The target is a flavoprotein from Bacillales.

Target sequence: MISKDYKAREISAGELVDFGYKESITGWEQGFNFAKEEGNKWDLNEVSIIPLREDEIMAILSATLVIDGKKLDNVSLFFQTFKKQEKNDWKLIRSYIETGVPKENINKIQFK

Starting binder sequence: SPSFFGIQGILQLLVYMYTMTLIIVSMAKEKNPDEEVEELVEELEELFEEIKENPNDKELIEEYEELAEEILEKAD

All structures and outcomes here are computational predictions, untested by experiment.

## Variant 1: Leu13

In helix 2 of the binder, Leu13 rests against the target's Trp28 and Phe32. What does swapping leucine 13 to methionine do?

Predicted binding is essentially unchanged, and the starting design remains the incumbent. Met13 keeps both aromatic partners, though a few contacts elsewhere disappear. Either hydrophobic side chain seems able to cover this patch.

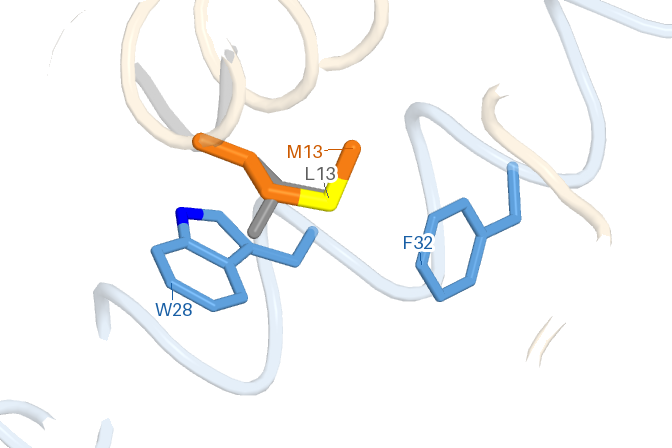
Leucine 13 to methionine, with the old side chain in gray, the new one in orange, and the target's Trp28 and Phe32 in blue. Each close-up shows one of several predicted models, with close polar atoms joined by dashes; only those that persist from model to model count as bonds in the text.

## Variant 2: Lys52

The binder's Lys52, in helix 3, only grazes the target's Trp42 and Leu44. How does lysine 52 to glutamine fare?

The modelled interaction gets stronger, making this variant the incumbent. Gln52 lightly touches the same residues and the target's Lys41, so removing a positive charge may ease repulsion.

Elsewhere, some packing is lost, but hydrogen bonds appear from the binder's Gly9 backbone to target Trp28, from binder Tyr18 to the target's Glu46 backbone, and from binder Lys31 to target Asn88. The benefit could therefore be indirect.

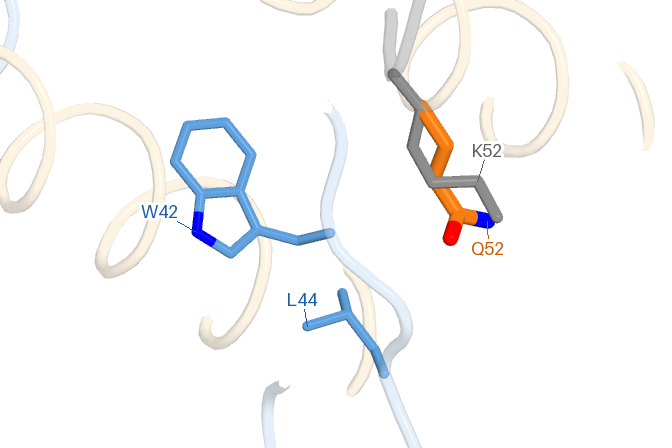
Lysine 52 to glutamine, beside the target's Trp42 and Leu44.

## Variant 3: Asn56

Asn56 sits in a binder loop against the target's Lys36. What follows from swapping asparagine 56 to glycine?

The variant ranks about level with the incumbent and is set aside. Gly56 has only glancing contact with the target's Phe32, Ala35 and Lys36, suggesting that the asparagine side chain contributes little.

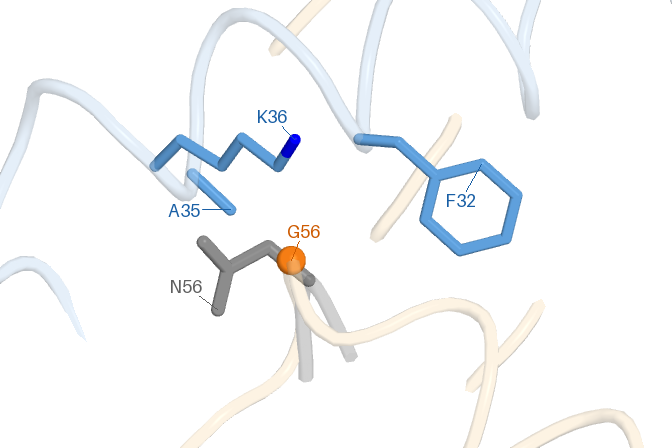
Asparagine 56 to glycine, with the target's Phe32, Ala35 and Lys36.

## Variant 4: Tyr18

From binder helix 2, Tyr18 lies against the target's Leu44, Asn45, Glu46 and Leu61 and hydrogen bonds to the Glu46 backbone. What is the effect of tyrosine 18 to leucine?

Predicted binding is reduced, so tyrosine stays. Leu18 retains the two target leucines but loses Asn45 and Glu46, including the hydrogen bond. The bond between binder Lys31 and target Asn88 also goes. Leucine is hydrophobic, but this site probably needs the ring's reach or its hydroxyl as well.

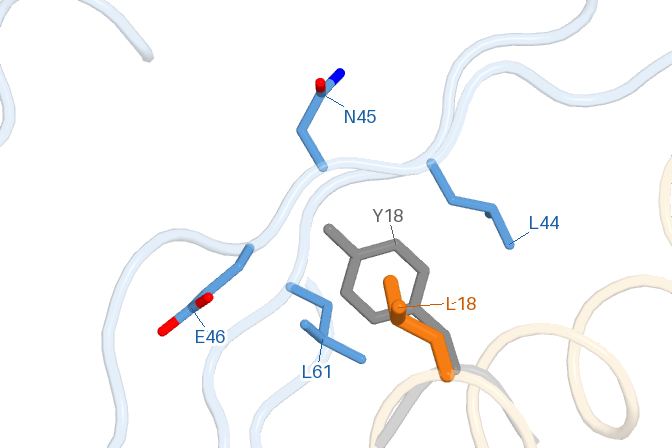
Tyrosine 18 to leucine, with the target's Leu44, Asn45, Glu46 and Leu61.

## Variant 5: Ile61

Ile61, in binder helix 4, leans on the target's Phe32. Where does isoleucine 61 to methionine rank?

It ranks about the same, and the incumbent stands. Met61 meets the same ring, which apparently accepts either a branched or an unbranched hydrophobic partner.

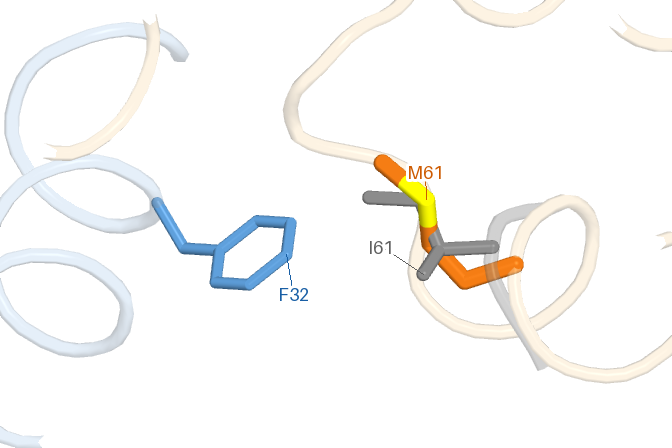
Isoleucine 61 to methionine, next to the target's Phe32.

## Variant 6: Val15

Val15, in binder helix 2, nestles against the target's Leu61 and Phe78. What happens on swapping valine 15 to glutamine?

Predicted binding is far weaker, and the swap is dropped. The binder can no longer be placed reliably on the target, leaving no new contacts to interpret. A plausible cause is that a longer, polar side chain fits poorly in a snug hydrophobic site.

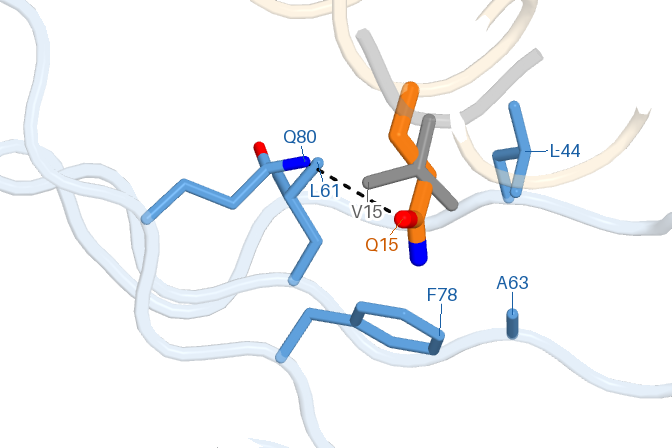
Valine 15 to glutamine, among the target's Leu44, Leu61, Ala63, Phe78 and Gln80.

## Variant 7: Glu53

Glu53, in binder helix 3, forms a salt bridge with the target's Lys41. How does the design respond to glutamate 53 to tryptophan?

The modelled interaction holds steady, so the incumbent keeps glutamate. Trp53 lies against Lys41, and the binder's Gln12, Asn54 and Asn56 gain hydrogen bonds to the target. These contacts may offset the lost salt bridge, or the bridge may be worth little.

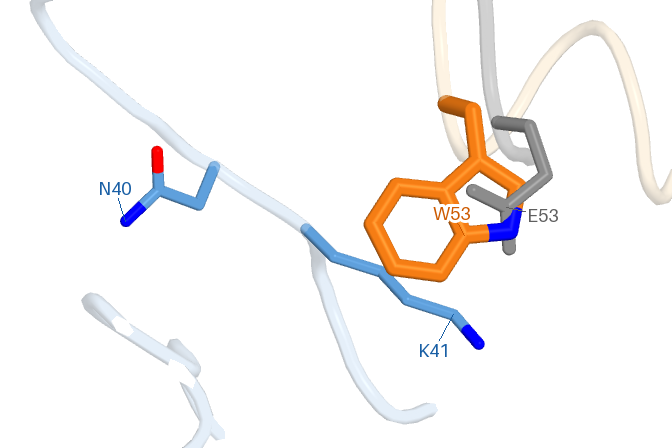
Glutamate 53 to tryptophan, near the target's Asn40 and Lys41.

## Variant 8: Ile7

In binder helix 1, Ile7 contacts the target's Phe34. What comes of isoleucine 7 to leucine?

There is no clear change in predicted binding, and the swap is not kept. Leu7 merely brushes the target's Phe34 and Trp42, which suggests that close hydrophobic packing on Phe34 is dispensable.

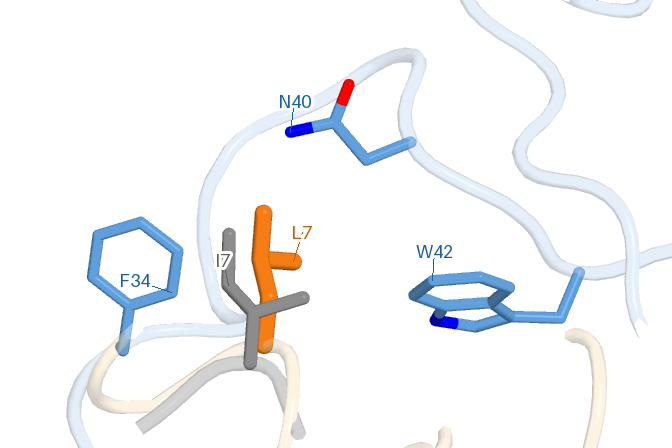
Isoleucine 7 to leucine, with the target's Phe34, Asn40 and Trp42.

## Variant 9: Gly6

Gly6, also in binder helix 1, skims the target's Gly27, Gln30 and Gly31. What does glycine 6 to lysine do?

Predicted binding stays about the same, and glycine remains. Lys6 makes only faint contact with target Gly31, so the added side chain seems to find neither a partner nor an obstacle. The binder's Lys31 is no longer close to the like-charged target Lys84, without evident benefit.

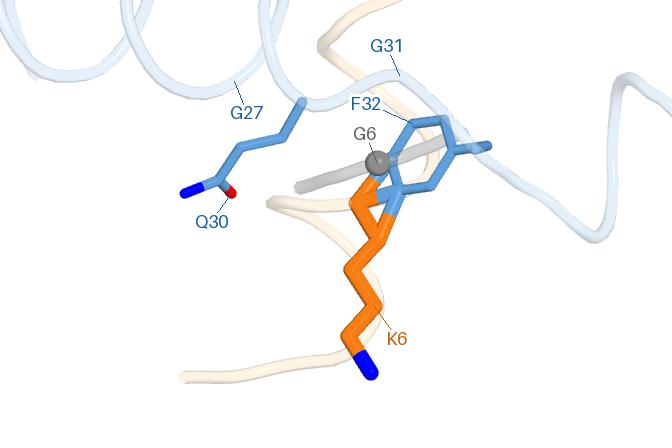
Glycine 6 to lysine, alongside the target's Gly27, Gln30, Gly31 and Phe32.

## Variant 10: Tyr18

The incumbent's Tyr18 still spans the target's Leu44, Asn45, Glu46 and Leu61, with its hydrogen bond to the Glu46 backbone. How does tyrosine 18 to threonine compare?

This variant ranks far lower and is discarded, with no dependable bound arrangement predicted. Threonine has a hydroxyl but is probably too short to reach the same backbone. It also offers less hydrophobic surface than leucine and suits a helix less well, which could explain its larger penalty.

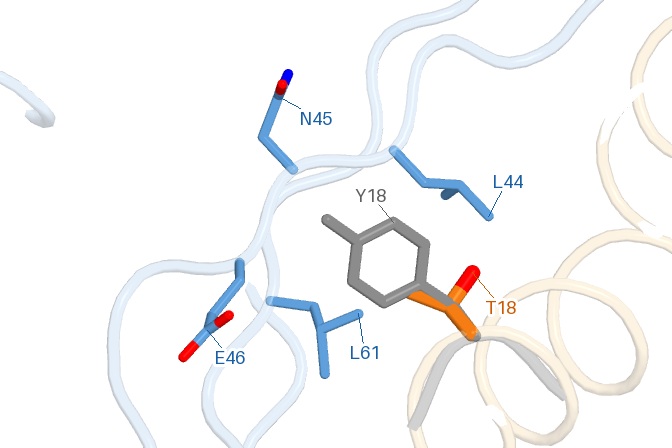
Tyrosine 18 to threonine, with the target's Leu44, Asn45, Glu46 and Leu61.

## Variant 11: Ile7

The incumbent's Ile7 sits against the target's Phe34. What is the result of isoleucine 7 to glutamine?

Predicted binding is improved, and Gln7 joins Gln52 in the new incumbent. The glutamine settles against the target's Trp42. Elsewhere, binder Asn56 gains a hydrogen bond to the target's Gly31 backbone, and binder Lys58 forms a salt bridge with target Glu29. The binder's Gln8 and Lys31 lose hydrogen bonds, and Lys31 parts from target Lys84.

Since leucine brings no gain here, glutamine's reach or polarity may suit the site better, though so many shifts leave the cause uncertain.

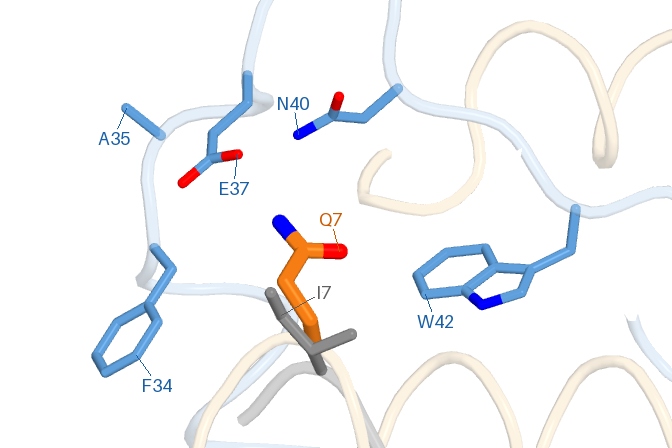
Isoleucine 7 to glutamine, among the target's Phe34, Ala35, Glu37, Asn40 and Trp42.

## Variant 12: Thr19

Thr19, in binder helix 2, touches the target's Ala59 and Phe82 and hydrogen bonds to its Gln80. How does threonine 19 to serine turn out?

The variant ranks higher and becomes the incumbent. Ser19 lies against Gln80 and Phe82, without the hydrogen bond. The binder's Tyr16, Leu22 and Ile23 gain contact with the target's Trp28, Ile49 and Ala59, respectively, while binder Gly9, Ile10 and Leu11 give up some contact. Removing a methyl group may let this stretch of helix seat more closely.

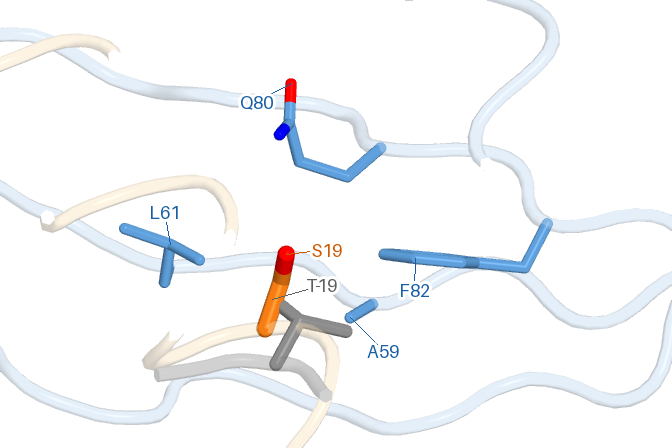
Threonine 19 to serine, with the target's Ala59, Leu61, Gln80 and Phe82.

## Variant 13: Val15

The binder's Val15 now contacts the target's Leu61, Phe78 and Gln80. What happens with valine 15 to tyrosine?

The modelled interaction gets much weaker, so valine is retained. Tyr15 keeps the target's Phe78, reaches its Leu44 and Ala63, and makes a backbone hydrogen bond to Gln80, but loses Leu61. Binder Leu11 also loses its contact with target Phe78. Together with the glutamine result, this suggests a space sized for a small hydrophobic side chain, where new contacts cannot make up for a poor fit.

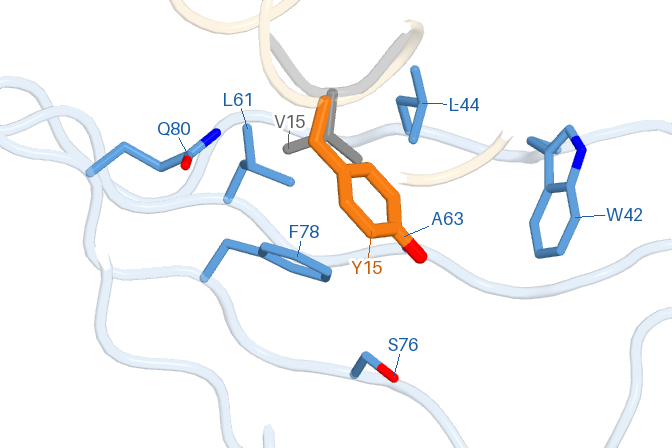
Valine 15 to tyrosine, amid target residues including Leu44, Leu61, Ala63, Phe78 and Gln80.

## Variant 14: Glu73

Glu73, in binder helix 4, has no consistent contact with the target. Where does glutamate 73 to serine rank?

It roughly ties with the incumbent and is not adopted. Ser73 grazes the target's Asn88, and binder Leu72 comes to rest on that residue too. These peripheral contacts appear to add little.

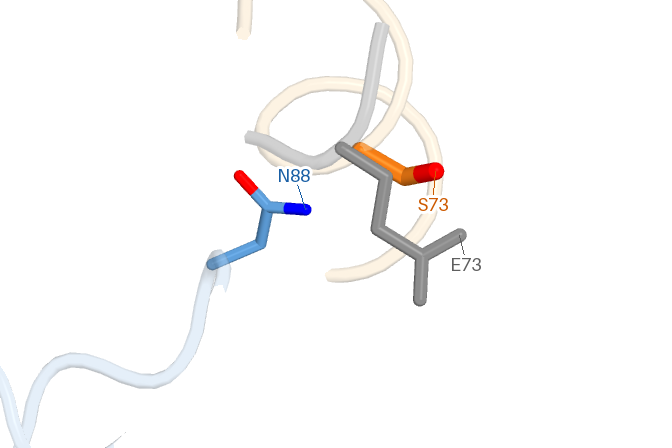
Glutamate 73 to serine, near the target's Asn88.

## Variant 15: Asn56

In the current incumbent, the loop residue Asn56 lies against the target's Phe32. What does asparagine 56 to leucine do?

Predicted binding is effectively unchanged, and asparagine stays. Leu56 covers the target's Ala35 and Lys36 as well as Phe32. With glycine and leucine both neutral, this position seems to tolerate a range of sizes.

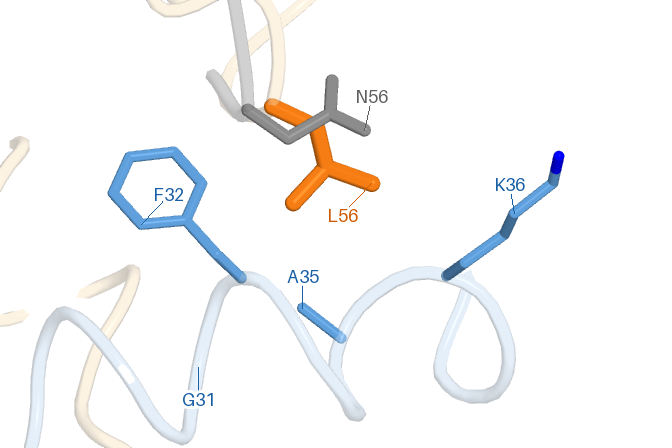
Asparagine 56 to leucine, with the target's Gly31, Phe32, Ala35 and Lys36.

## Variant 16: Gln8

Gln8, in the loop between binder helices 1 and 2, has no lasting target partner in the incumbent. What follows from glutamine 8 to alanine?

The modelled interaction is about as strong as before, leaving the incumbent in place. Ala8 finds no regular partner either, so trimming the side chain presumably removes nothing the interface needs.

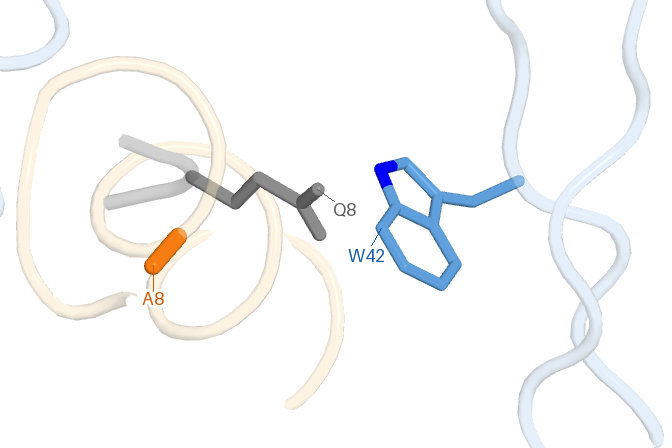
Glutamine 8 to alanine, shown with the target's Trp42.

## Variant 17: Phe5

Phe5, in binder helix 1, rests on the target's Glu23. How does phenylalanine 5 to isoleucine fare?

The ranking hardly moves, and phenylalanine is kept. Ile5 leaves Glu23 and only skims the target's Gln30. The ring's contact with a charged residue probably contributes little.

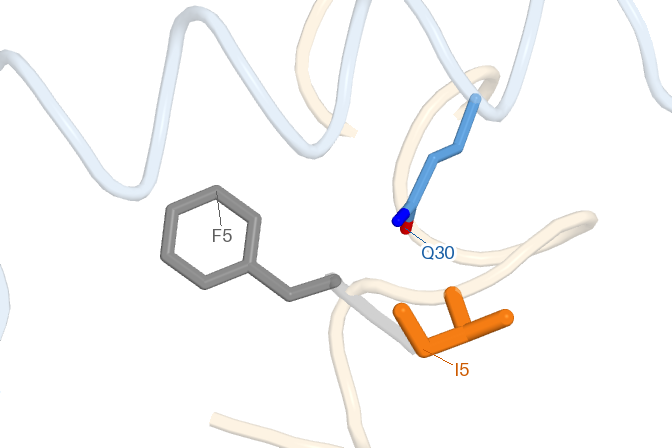
Phenylalanine 5 to isoleucine near the target's Gln30, with the old binder laid onto the new pose.

## Variant 18: Phe4

Phe4, in the same binder helix, contacts the target's Glu10 and Phe19. What is the effect of phenylalanine 4 to tryptophan?

Predicted binding is much the same, so the incumbent stands. Trp4 makes no stable contact with the target. That this costs nothing evident suggests that the start of the binder is only loosely engaged.

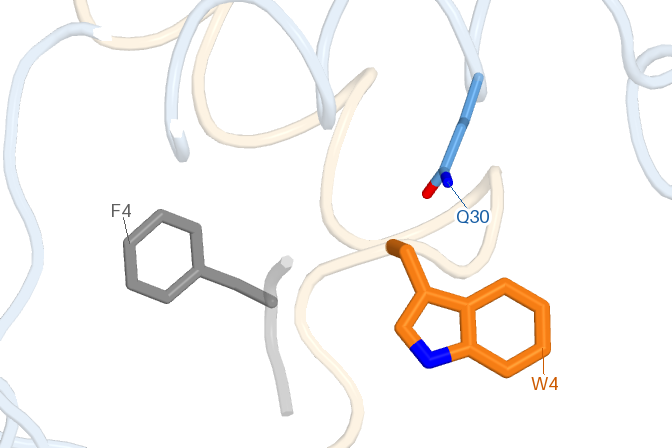
Phenylalanine 4 to tryptophan, with the target's Gln30 and the old binder superimposed on the new pose.

## What the predictions favor

The best design combines lysine 52 to glutamine, isoleucine 7 to glutamine and threonine 19 to serine. It ranks far higher than the starting design, and its interface is predicted with confidence.

Final binder sequence: SPSFFGQQGILQLLVYMYSMTLIIVSMAKEKNPDEEVEELVEELEELFEEIQENPNDKELIEEYEELAEEILEKAD

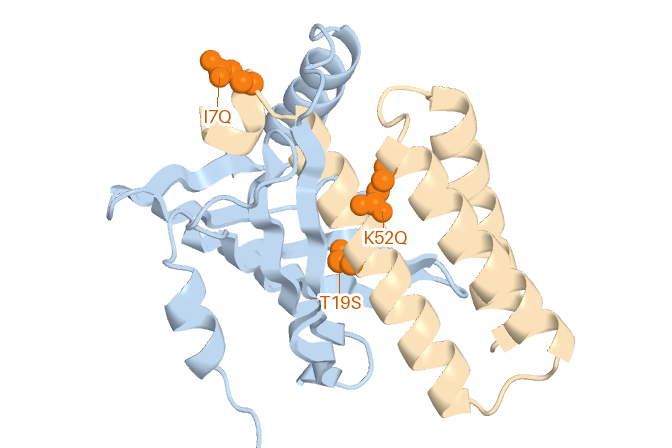
The final complex, with the target in pale blue, the binder in pale orange, and side chains that differ from the start as orange spheres.

The predictions favor a binder that lays helix 2 along a largely hydrophobic target surface. The clearest preferences are a small hydrophobic side chain at binder position 15, with valine fitting against target Leu61 and Phe78, and tyrosine at position 18, covering target Leu44 and Leu61 while bonding to the Glu46 backbone. At position 19, serine is favored over threonine beside target Gln80 and Phe82.

On the same helix, Tyr16 bonds to the target's Met1 backbone and contacts its Trp28, Phe82 and Leu92. The binder's Leu11, Met20, Leu22, Ile23 and Met27 add hydrophobic packing. None of these is varied, so their importance is inferred from the modelled structure alone.

Outside that helix, the predictions favor neutral, polar glutamine at binder positions 7 and 52, near the target's Phe34, Lys41 and Trp42. Gln7 contacts Phe34 in the final model, so its benefit cannot be tied firmly to Trp42. Binder positions 13 and 61 accept methionine against target Phe32, and positions 4, 5, 6, 8, 53, 56 and 73 tolerate the swaps tried without clear gain. The changes to avoid, by these predictions, are a longer polar or bulky aromatic side chain at position 15 and a shorter, nonaromatic one at position 18.